# Mutating a nanobody against a Nudix hydrolase domain protein

The target, a Nudix hydrolase domain-containing protein from Katanobacteria: MVRKSPTLAVRAVISRRSYKVLLLQRTNSRTHGPGLWEVPGGMIQSGEPIVVALKREIKEETGLIIYPRSAEPLTFVSPASSEDRLVELIFRCKRVRGEKVKLSPEHQAFRWVKVEAALDLKLTPTARELMEFLLE

The starting nanobody, numbered sequentially along its chain: QVQLVETGGGLVQPGGSLKLSCAASGSLSSFLMIGWYRQAPGKQRELVATMVSGFPPTSEDSVKGRFTISRDNAKNTVYLQMNSLKPEDTAVYYCNALARYIRGKNYWGQGTQVTVSS

Computed backbone of the complex, before any changes:
């Protein structure tokens, strides 16, 4: 039996007072979605536990530290194309440590933004779907 | 609407084993992800083990090598095999399911108590 090579990603909706969430702006040089705003996260490495991957990606992209006990499942987003086999698991994270967001080279800006105001940004398709989900 | 019912908790000595069950009111194929969480007294709930459809199951670092998630599709039941139990494993254990339908709606069981004590 041939096993498929699945692609699994994790993203964190990191909340702050006044119903603000953290969004990151992809650099203008990115091949996909240059300059678009997205929710922090990335691909799970082979065999990597889910919350471990979430903590690693958030630390790498923002310098923030997610407590494993604060990651609650929220929803998922999957691209329309089934051939990609991409599944993005979305967690709500209410408690993080870190004084300031420190971006990696993959992003050029960050914002703490109310969900309804986030829809005025140029969002990746995943981020737009997620912001709309949160407003429901 | 999905109902999840956990059973199999109880009192066990350190080093012992328990097998928890999570019976779902519908087919397990309707879920993208099924997971076991636990909440110890005075602590926040934490993920313990996960089964995501189409991916190998995983256990988080705190229980790696000791706890294994599995499923029986015919019985619509998910299991947590817990071996080499320690006092720090004392907690209420919850089943959680993320549905494929209705934008990944979440369901939680009511929990089952596991107590590891001499």
């Amino acid at each position: 039996m041939v096993r498929k090579s699945p692609t699994l990603a994790v993203r964190a909706v990191i909340s702050r007072r006044s119903y603000k969430v953290l969004l990151l702006q992809r650099t203008n040089s990115r091949t996909h979605g240059p300059g678009l705003w997205e929710v922090p996260g990335g691909m799970i490495q082979s065999g990597e536990p889910i919350v471990v991957a979430l903590k690693r990606e958030i630390k790498e992209e923002t310098g923030l530290i997610i407590y494993p006990r604060s990651a609650e499942p929220l929803t998922f987003v999957s691209p329309a194309s089934s051939e990609d086999r991409l599944v993005e698991l979305i967690f709500r994270c209410k408690r993080v440590r870190g004084e300031k967001v420190k971006l990696s080279p993959e992003h050029q800006a960050f914002r703490w933004v109310k969900v309804e105001a986030a829809l005025d940004l140029k969002l990746t398709p995943t981020a737009r779907e997620l912001m709309e989900f949160l407003l429901e | 609407q999905v109902q999840l019912v956990e059973t199999g908790g109880g009192l066990v000595q350190p080093g012992g084993s328990l097998k928890l069950s999570c019976a779902a009111s519908g087919s397990l194929s309707s879920f993208l992800m099924i997971g076991w969480y636990r909440q110890a007294p005075g602590k926040q709930r934490e993920l313990v083990a996960t089964m995501v459809s189409g991916f190998p199951p995983t256990s988080e670092d705190s229980v790696k090598g000791r706890f294994t998630i599995s499923r029986d599709n015919a019985k619509n039941t998910v299991y947590l095999q817990m071996n080499s139990l320690k006092p720090e494993d004392t907690a209420v254990y919850y089943c959680n399911a993320l549905a494929r339908y209705i934008r990944g709606k979440n369901y939680w069981g009511q929990g089952t108590q596991v107590t590891v004590s001499s």

Every structure here, and every verdict on whether binding rises, falls or holds, is computed rather than measured.

## V52I

We begin in the binder's CDR2, where Val52 grazes the target's Leu8, Ile50 and Leu89, and try V52I. The mutant is a poorer predicted binder. Isoleucine does settle against Ile50, but its extra carbon may crowd this hydrophobic patch. We keep the parent, our best design so far.

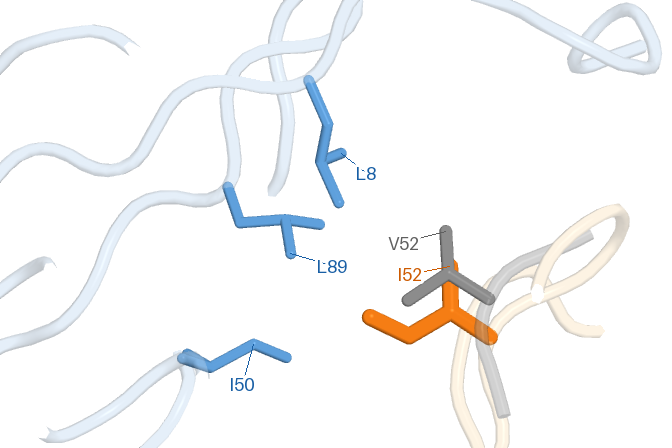
V52I near target Leu8, Ile50 and Leu89, with the old side chain gray, the new one orange and the target's residues blue. In every panel, a dashed line is a polar contact in that particular model; some don't hold up in repeat predictions, and the text doesn't count them.

## G54F

Two residues along, Gly54 only brushes the target's Pro6. G54F is predicted to be tolerated, with no clear gain. The ring lies against target Arg3 and Pro6, perhaps too peripheral a spot to matter, and glycine stays.

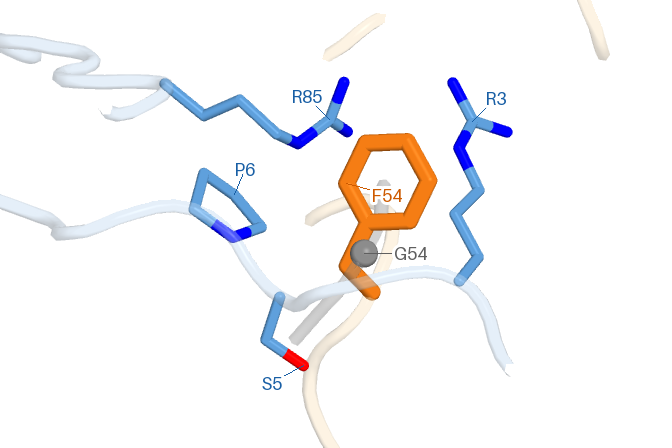
G54F beside target Arg3, Ser5, Pro6 and Arg85.

## M33W and R100S

Now two mutations together, M33W and R100S. In CDR1, Met33 lightly touches target Pro73 and Leu89; in CDR3, Arg100 skims target Phe76. The pair is predicted to be advantageous and becomes the parent.

Trp33 nestles against target Ile50, Pro73 and Phe91, while Ser100 still just skims Phe76. The binder's Tyr37 trades contact with Pro73 for a hydrogen bond to the Ala71 backbone, and its Glu46 bonds to target Tyr67. An indole filling a hydrophobic hollow is an appealing explanation, but we cannot divide the credit between the mutations.

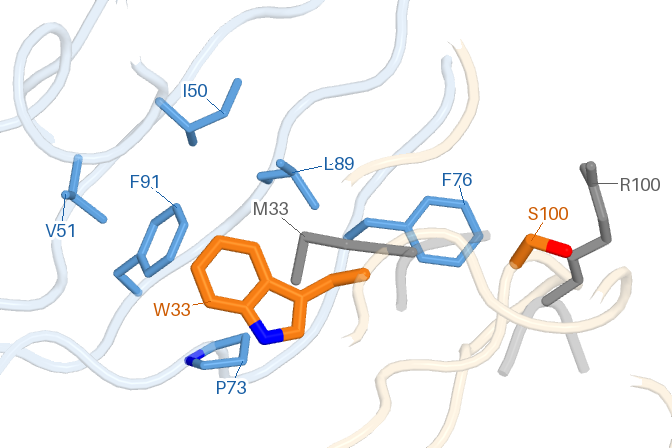
M33W and R100S with target Ile50, Pro73, Phe76 and Phe91.

## W33R

What about W33R, which puts arginine where tryptophan meets the target's Ile50, Pro73 and Phe91? It is predicted to be severely damaging, and no reliable binding arrangement emerges. Burying a charge among those nonpolar side chains is probably too costly. Trp33 stays.

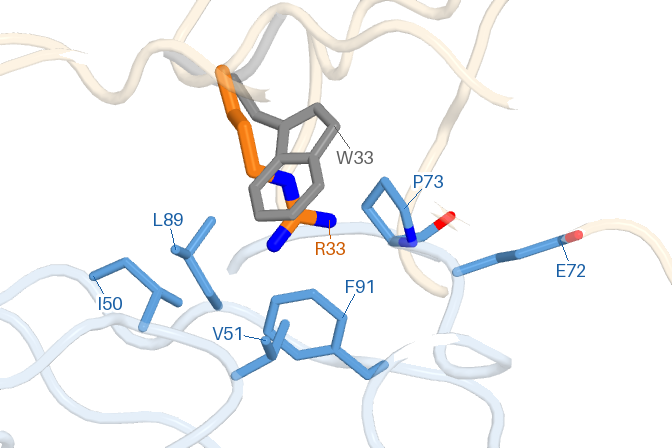
W33R, laid onto the parent's pose, among target Ile50, Pro73 and Phe91.

## N106Y

In CDR3, Asn106 hydrogen-bonds to the backbone of target Pro73. With N106Y we get a poorer predicted binder. Tyrosine leans on Pro73 without making that bond, and the binder's Glu46 loses target Tyr67. The edge of this strand seems to prefer a compact polar partner, so we retain asparagine.

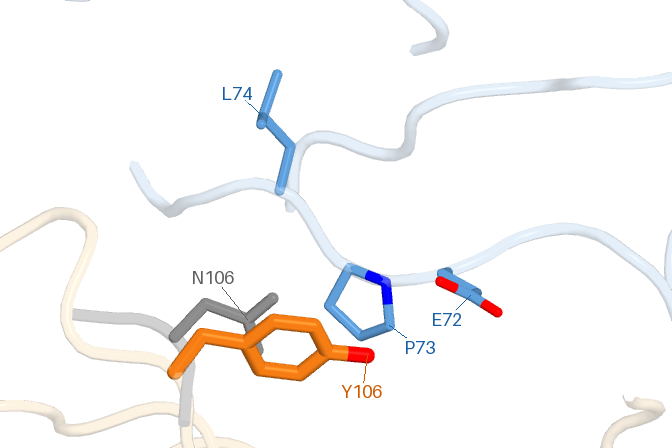
N106Y beside target Glu72, Pro73 and Leu74.

## L98F

Leu98, also in CDR3, rests on the target's Thr75 and Phe76. L98F is predicted to be very damaging, leaving the complex without a trustworthy model. Phenylalanine is hydrophobic too, so the trouble is presumably its size or flat shape. The parent stands.

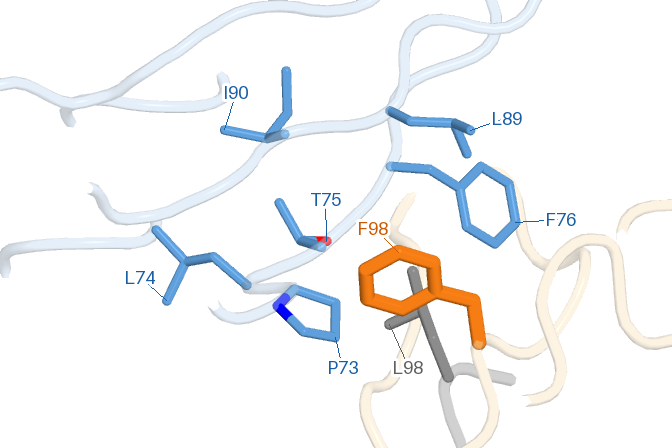
L98F near target Pro73, Thr75, Phe76 and Leu89.

## N96W and A99L

Next come N96W and A99L, at CDR3 positions that make glancing contact with target Pro73 and Phe76, respectively. This mutant is a poorer predicted binder, and we drop it.

Trp96 presses against Pro73, Leu99 hardly reaches Phe76, and the nanobody shifts. Its Tyr37 loses the bond to target Ala71, and its Leu32 leaves target Leu89. Added bulk may displace the binder, though either mutation could be responsible.

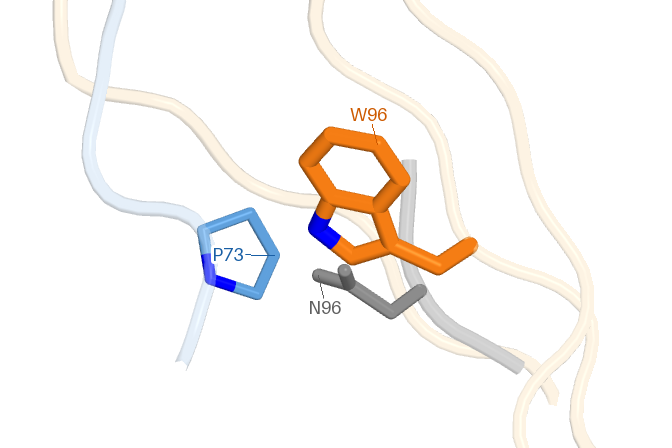
N96W next to target Pro73.

## L32Y

Back in CDR1, Leu32 sits against target Phe76, Val87 and Leu89. L32Y gives a much poorer predicted binder and is set aside. Tyrosine keeps Val87 and Leu89 but loses Phe76, suggesting that a long, rigid ring fits this cluster badly.

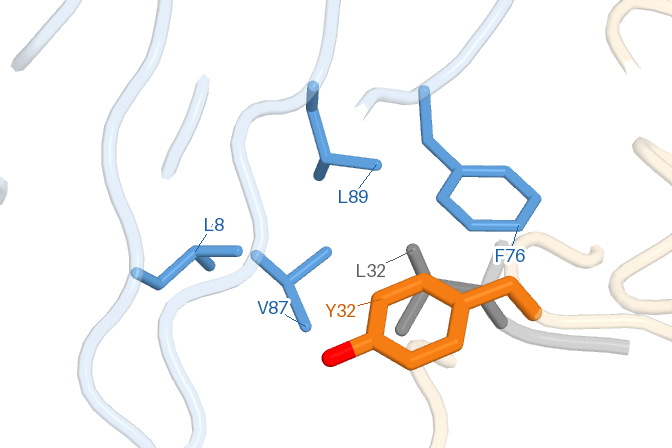
L32Y among target Leu8, Phe76, Val87 and Leu89.

## Y101F

Tyr101 in CDR3 has no lasting contact with the target. Removing its hydroxyl through Y101F is predicted to be tolerated, changing little. Phenylalanine merely brushes target Phe76, so this position probably contributes little either way. We continue with tyrosine.

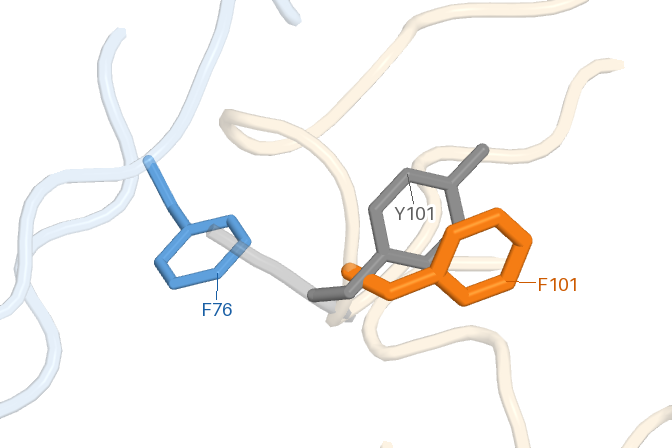
Y101F near target Phe76.

## L32S

We return to Leu32, against the target's Phe76, Val87 and Leu89, and shrink it with L32S. This is predicted to be damaging, though less so than tyrosine. Serine holds only Phe76. The binder's Trp33 picks up Leu89, but that apparently cannot replace the lost hydrophobic contact. Leucine remains.

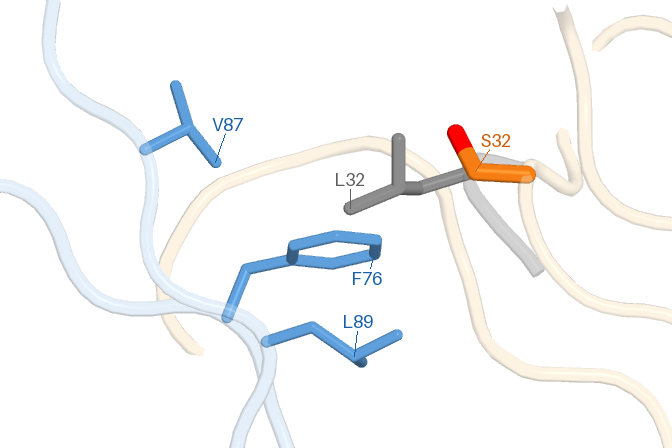
L32S with target Phe76, Val87 and Leu89.

## L32W

L32W offers that same target cluster, Phe76, Val87 and Leu89, the largest side chain of all. The result is a far poorer predicted binder, so the parent is unchanged.

Tryptophan reaches target Pro6 and Leu8 and keeps Val87 and Leu89. Like tyrosine, however, it gives up Phe76, and a new backbone bond from the binder's Arg103 to Phe76 does not rescue it. A broader reach need not mean a better fit.

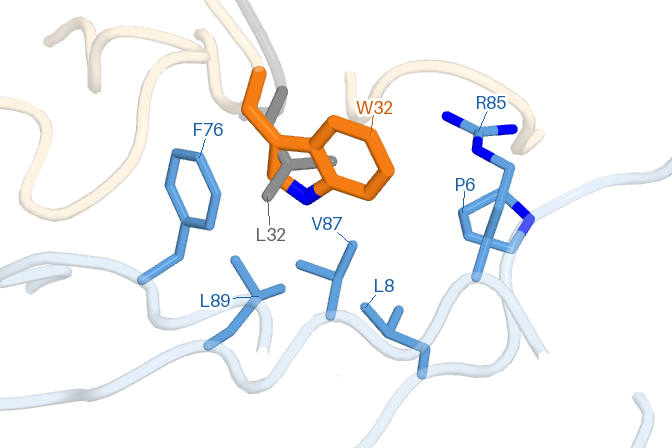
L32W amid target Pro6, Leu8, Phe76, Val87 and Leu89.

## F55Y

In CDR2, Phe55 lies against target Leu8. F55Y adds a hydroxyl and is predicted to be advantageous, giving us a new parent. The ring keeps Leu8, while the hydroxyl hydrogen-bonds to the backbone of target Pro6. The likely benefit is a polar anchor gained with the hydrophobic contact intact.

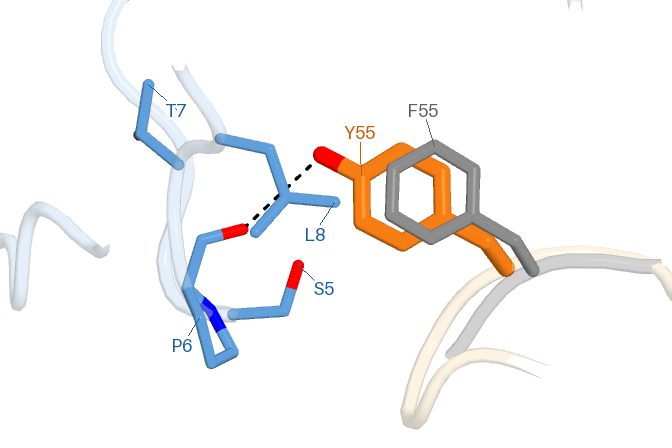
F55Y alongside target Ser5, Pro6, Thr7 and Leu8.

## V52M

The binder's Val52 now rests on target Ile50, and we try the longer, flexible methionine. V52M is predicted to be damaging. Met52 spans target Leu8, Ile50 and Leu89, but the binder's Leu32 loses Val87 and its Leu98 loses Phe76. As with isoleucine, extra volume may interfere with the surrounding fit. Valine stays.

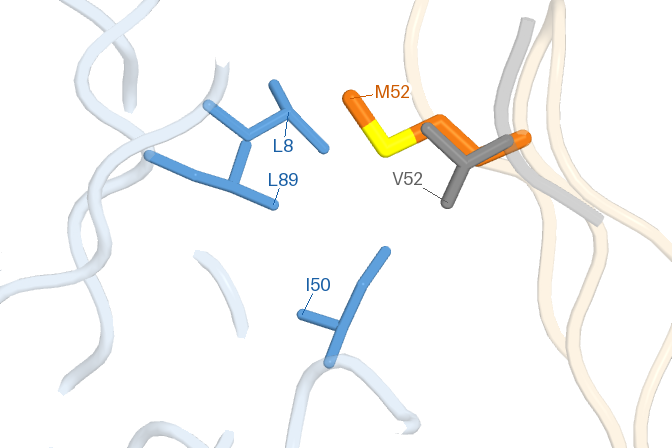
V52M with target Leu8, Ile50 and Leu89.

## T58P

Thr58 in CDR2 makes no persistent contact with the target. With T58P we have a better predicted binder, and we carry it forward.

Pro58 meets target Pro49 and Val51, where a helix begins. Elsewhere on the binder, Trp33 gains Val51, Leu47 makes a backbone hydrogen bond to target Arg69, and Tyr55 bonds to the Leu8 backbone, although Leu98 loses Phe76. Proline plausibly supplies a nonpolar surface while stiffening the loop.

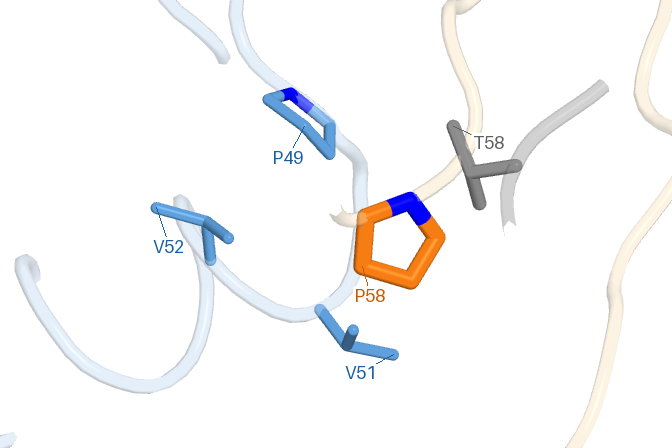
T58P near target Pro49, Val51 and Val52, with the old binder laid onto the new pose.

## P56S

Nearby, the binder's Pro56 lies along the target loop of Gly47, Glu48 and Pro49. P56S is predicted to be highly damaging, and we discard it. Serine finds no stable contact, the nanobody shifts, and its Trp33 loses target Ile50 and Val51. The proline ring probably both fits that loop and shapes CDR2.

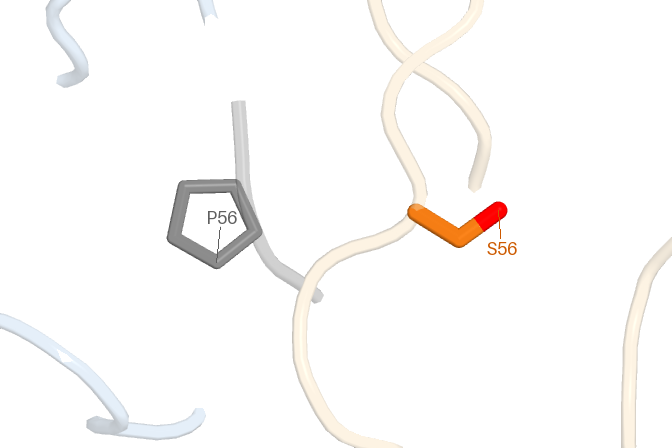
P56S, with the old binder laid onto the new pose and no target residue close enough to draw.

## L98S

In the current parent, Leu98 contacts target Thr75. L98S makes it small and polar, and the mutant is a much poorer predicted binder, with no dependable docked structure. Since phenylalanine also fared badly, this site seems to need both leucine's hydrophobicity and its shape. We keep Leu98.

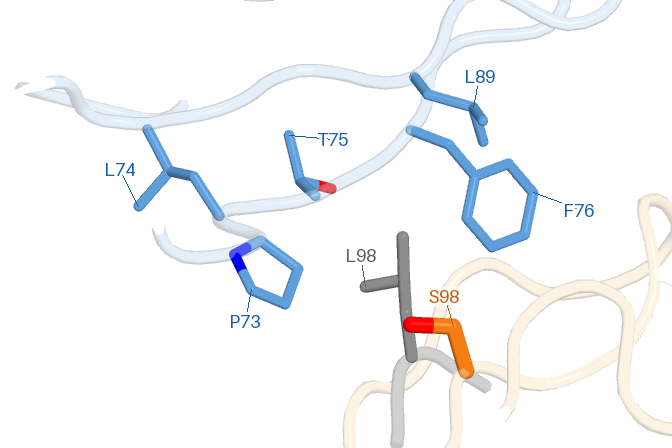
L98S near target Pro73, Leu74, Thr75 and Phe76.

## Y55F

The binder's Tyr55 now bonds to the backbone of target Leu8 and touches Leu8, Ile44 and Ile50. Reverting it with Y55F is predicted to be damaging. Phenylalanine contacts Pro6 and Leu8 but cannot make the bond, and the neighboring Pro56 loses target Gly47 and Glu48. This supports the hydroxyl as an anchor for CDR2, and tyrosine stays.

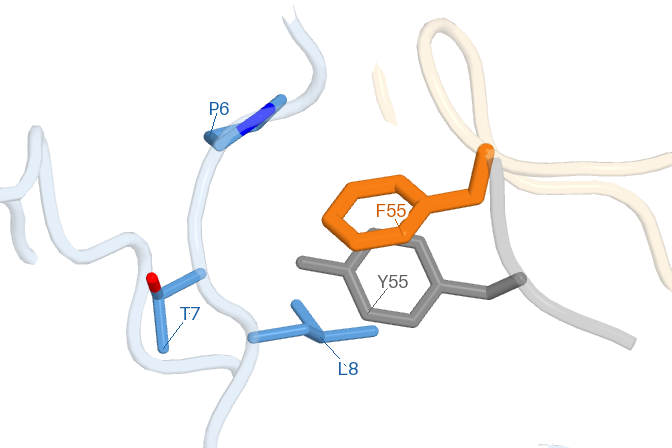
Y55F beside target Pro6, Thr7 and Leu8, with the old binder laid onto the new pose.

## V52I with Trp33, Tyr55 and Pro58 in place

The binder's Val52 still touches target Ile50, but its surroundings have changed, so does V52I behave differently? It again yields a poorer predicted binder. Isoleucine adds target Leu89, while the binder's Trp33 loses Val51, Tyr55 loses Ile50 and Pro56 loses Gly47. Crowding remains the likely reason, and we keep valine.

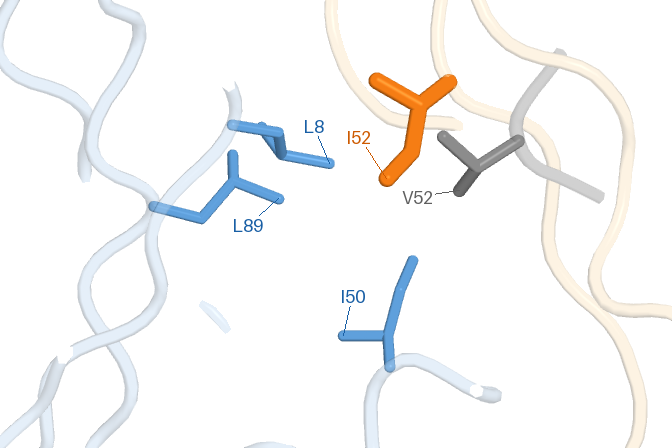
V52I with target Leu8, Ile50 and Leu89.

## What this target wants from a binder

The best design carries M33W, R100S, F55Y and T58P. It is a far better predicted binder than the start, with a confidently modelled interface.

Its sequence: QVQLVETGGGLVQPGGSLKLSCAASGSLSSFLWIGWYRQAPGKQRELVATMVSGYPPPSEDSVKGRFTISRDNAKNTVYLQMNSLKPEDTAVYYCNALASYIRGKNYWGQGTQVTVSS

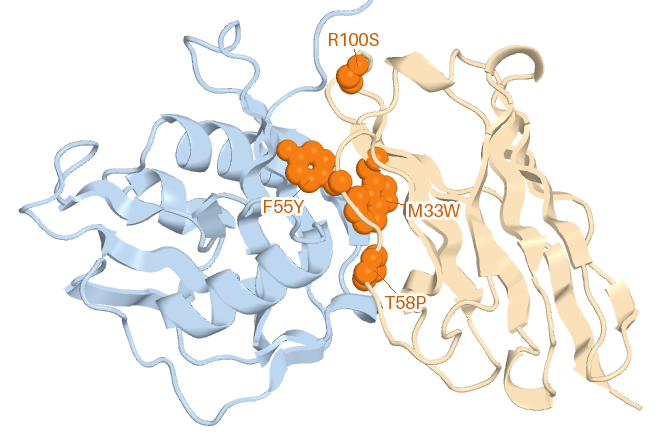
The whole final complex, with the target pale blue, the binder pale orange and side chains that differ from the start as orange spheres.

The predictions favor a closely fitted hydrophobic center. That means binder Trp33 against target Ile50, Val51, Pro73 and Phe91, Leu32 against Phe76, Val87 and Leu89, and Leu98 against Thr75. In CDR2, they favor a small valine at 52 beside target Ile50, and prolines at 56 and 58 flanking target Pro49.

They also favor side chains that hydrogen-bond to the target's backbone: Tyr55 to Leu8, and Asn106 to Pro73. The binder's Arg45, Glu46 and Arg103 form modelled salt bridges with target Glu72, Arg69 and Glu136, respectively, though no mutant tests them. Binder positions 54 and 101 accept phenylalanine without gain.

The predictions disfavor a positive charge at 33, aromatic rings or serine at 32 and 98, extra bulk at 52, tyrosine at 106, and serine at 56. On this surface, a side chain that touches more of the target seems to help only if the rest of the interface can stay seated.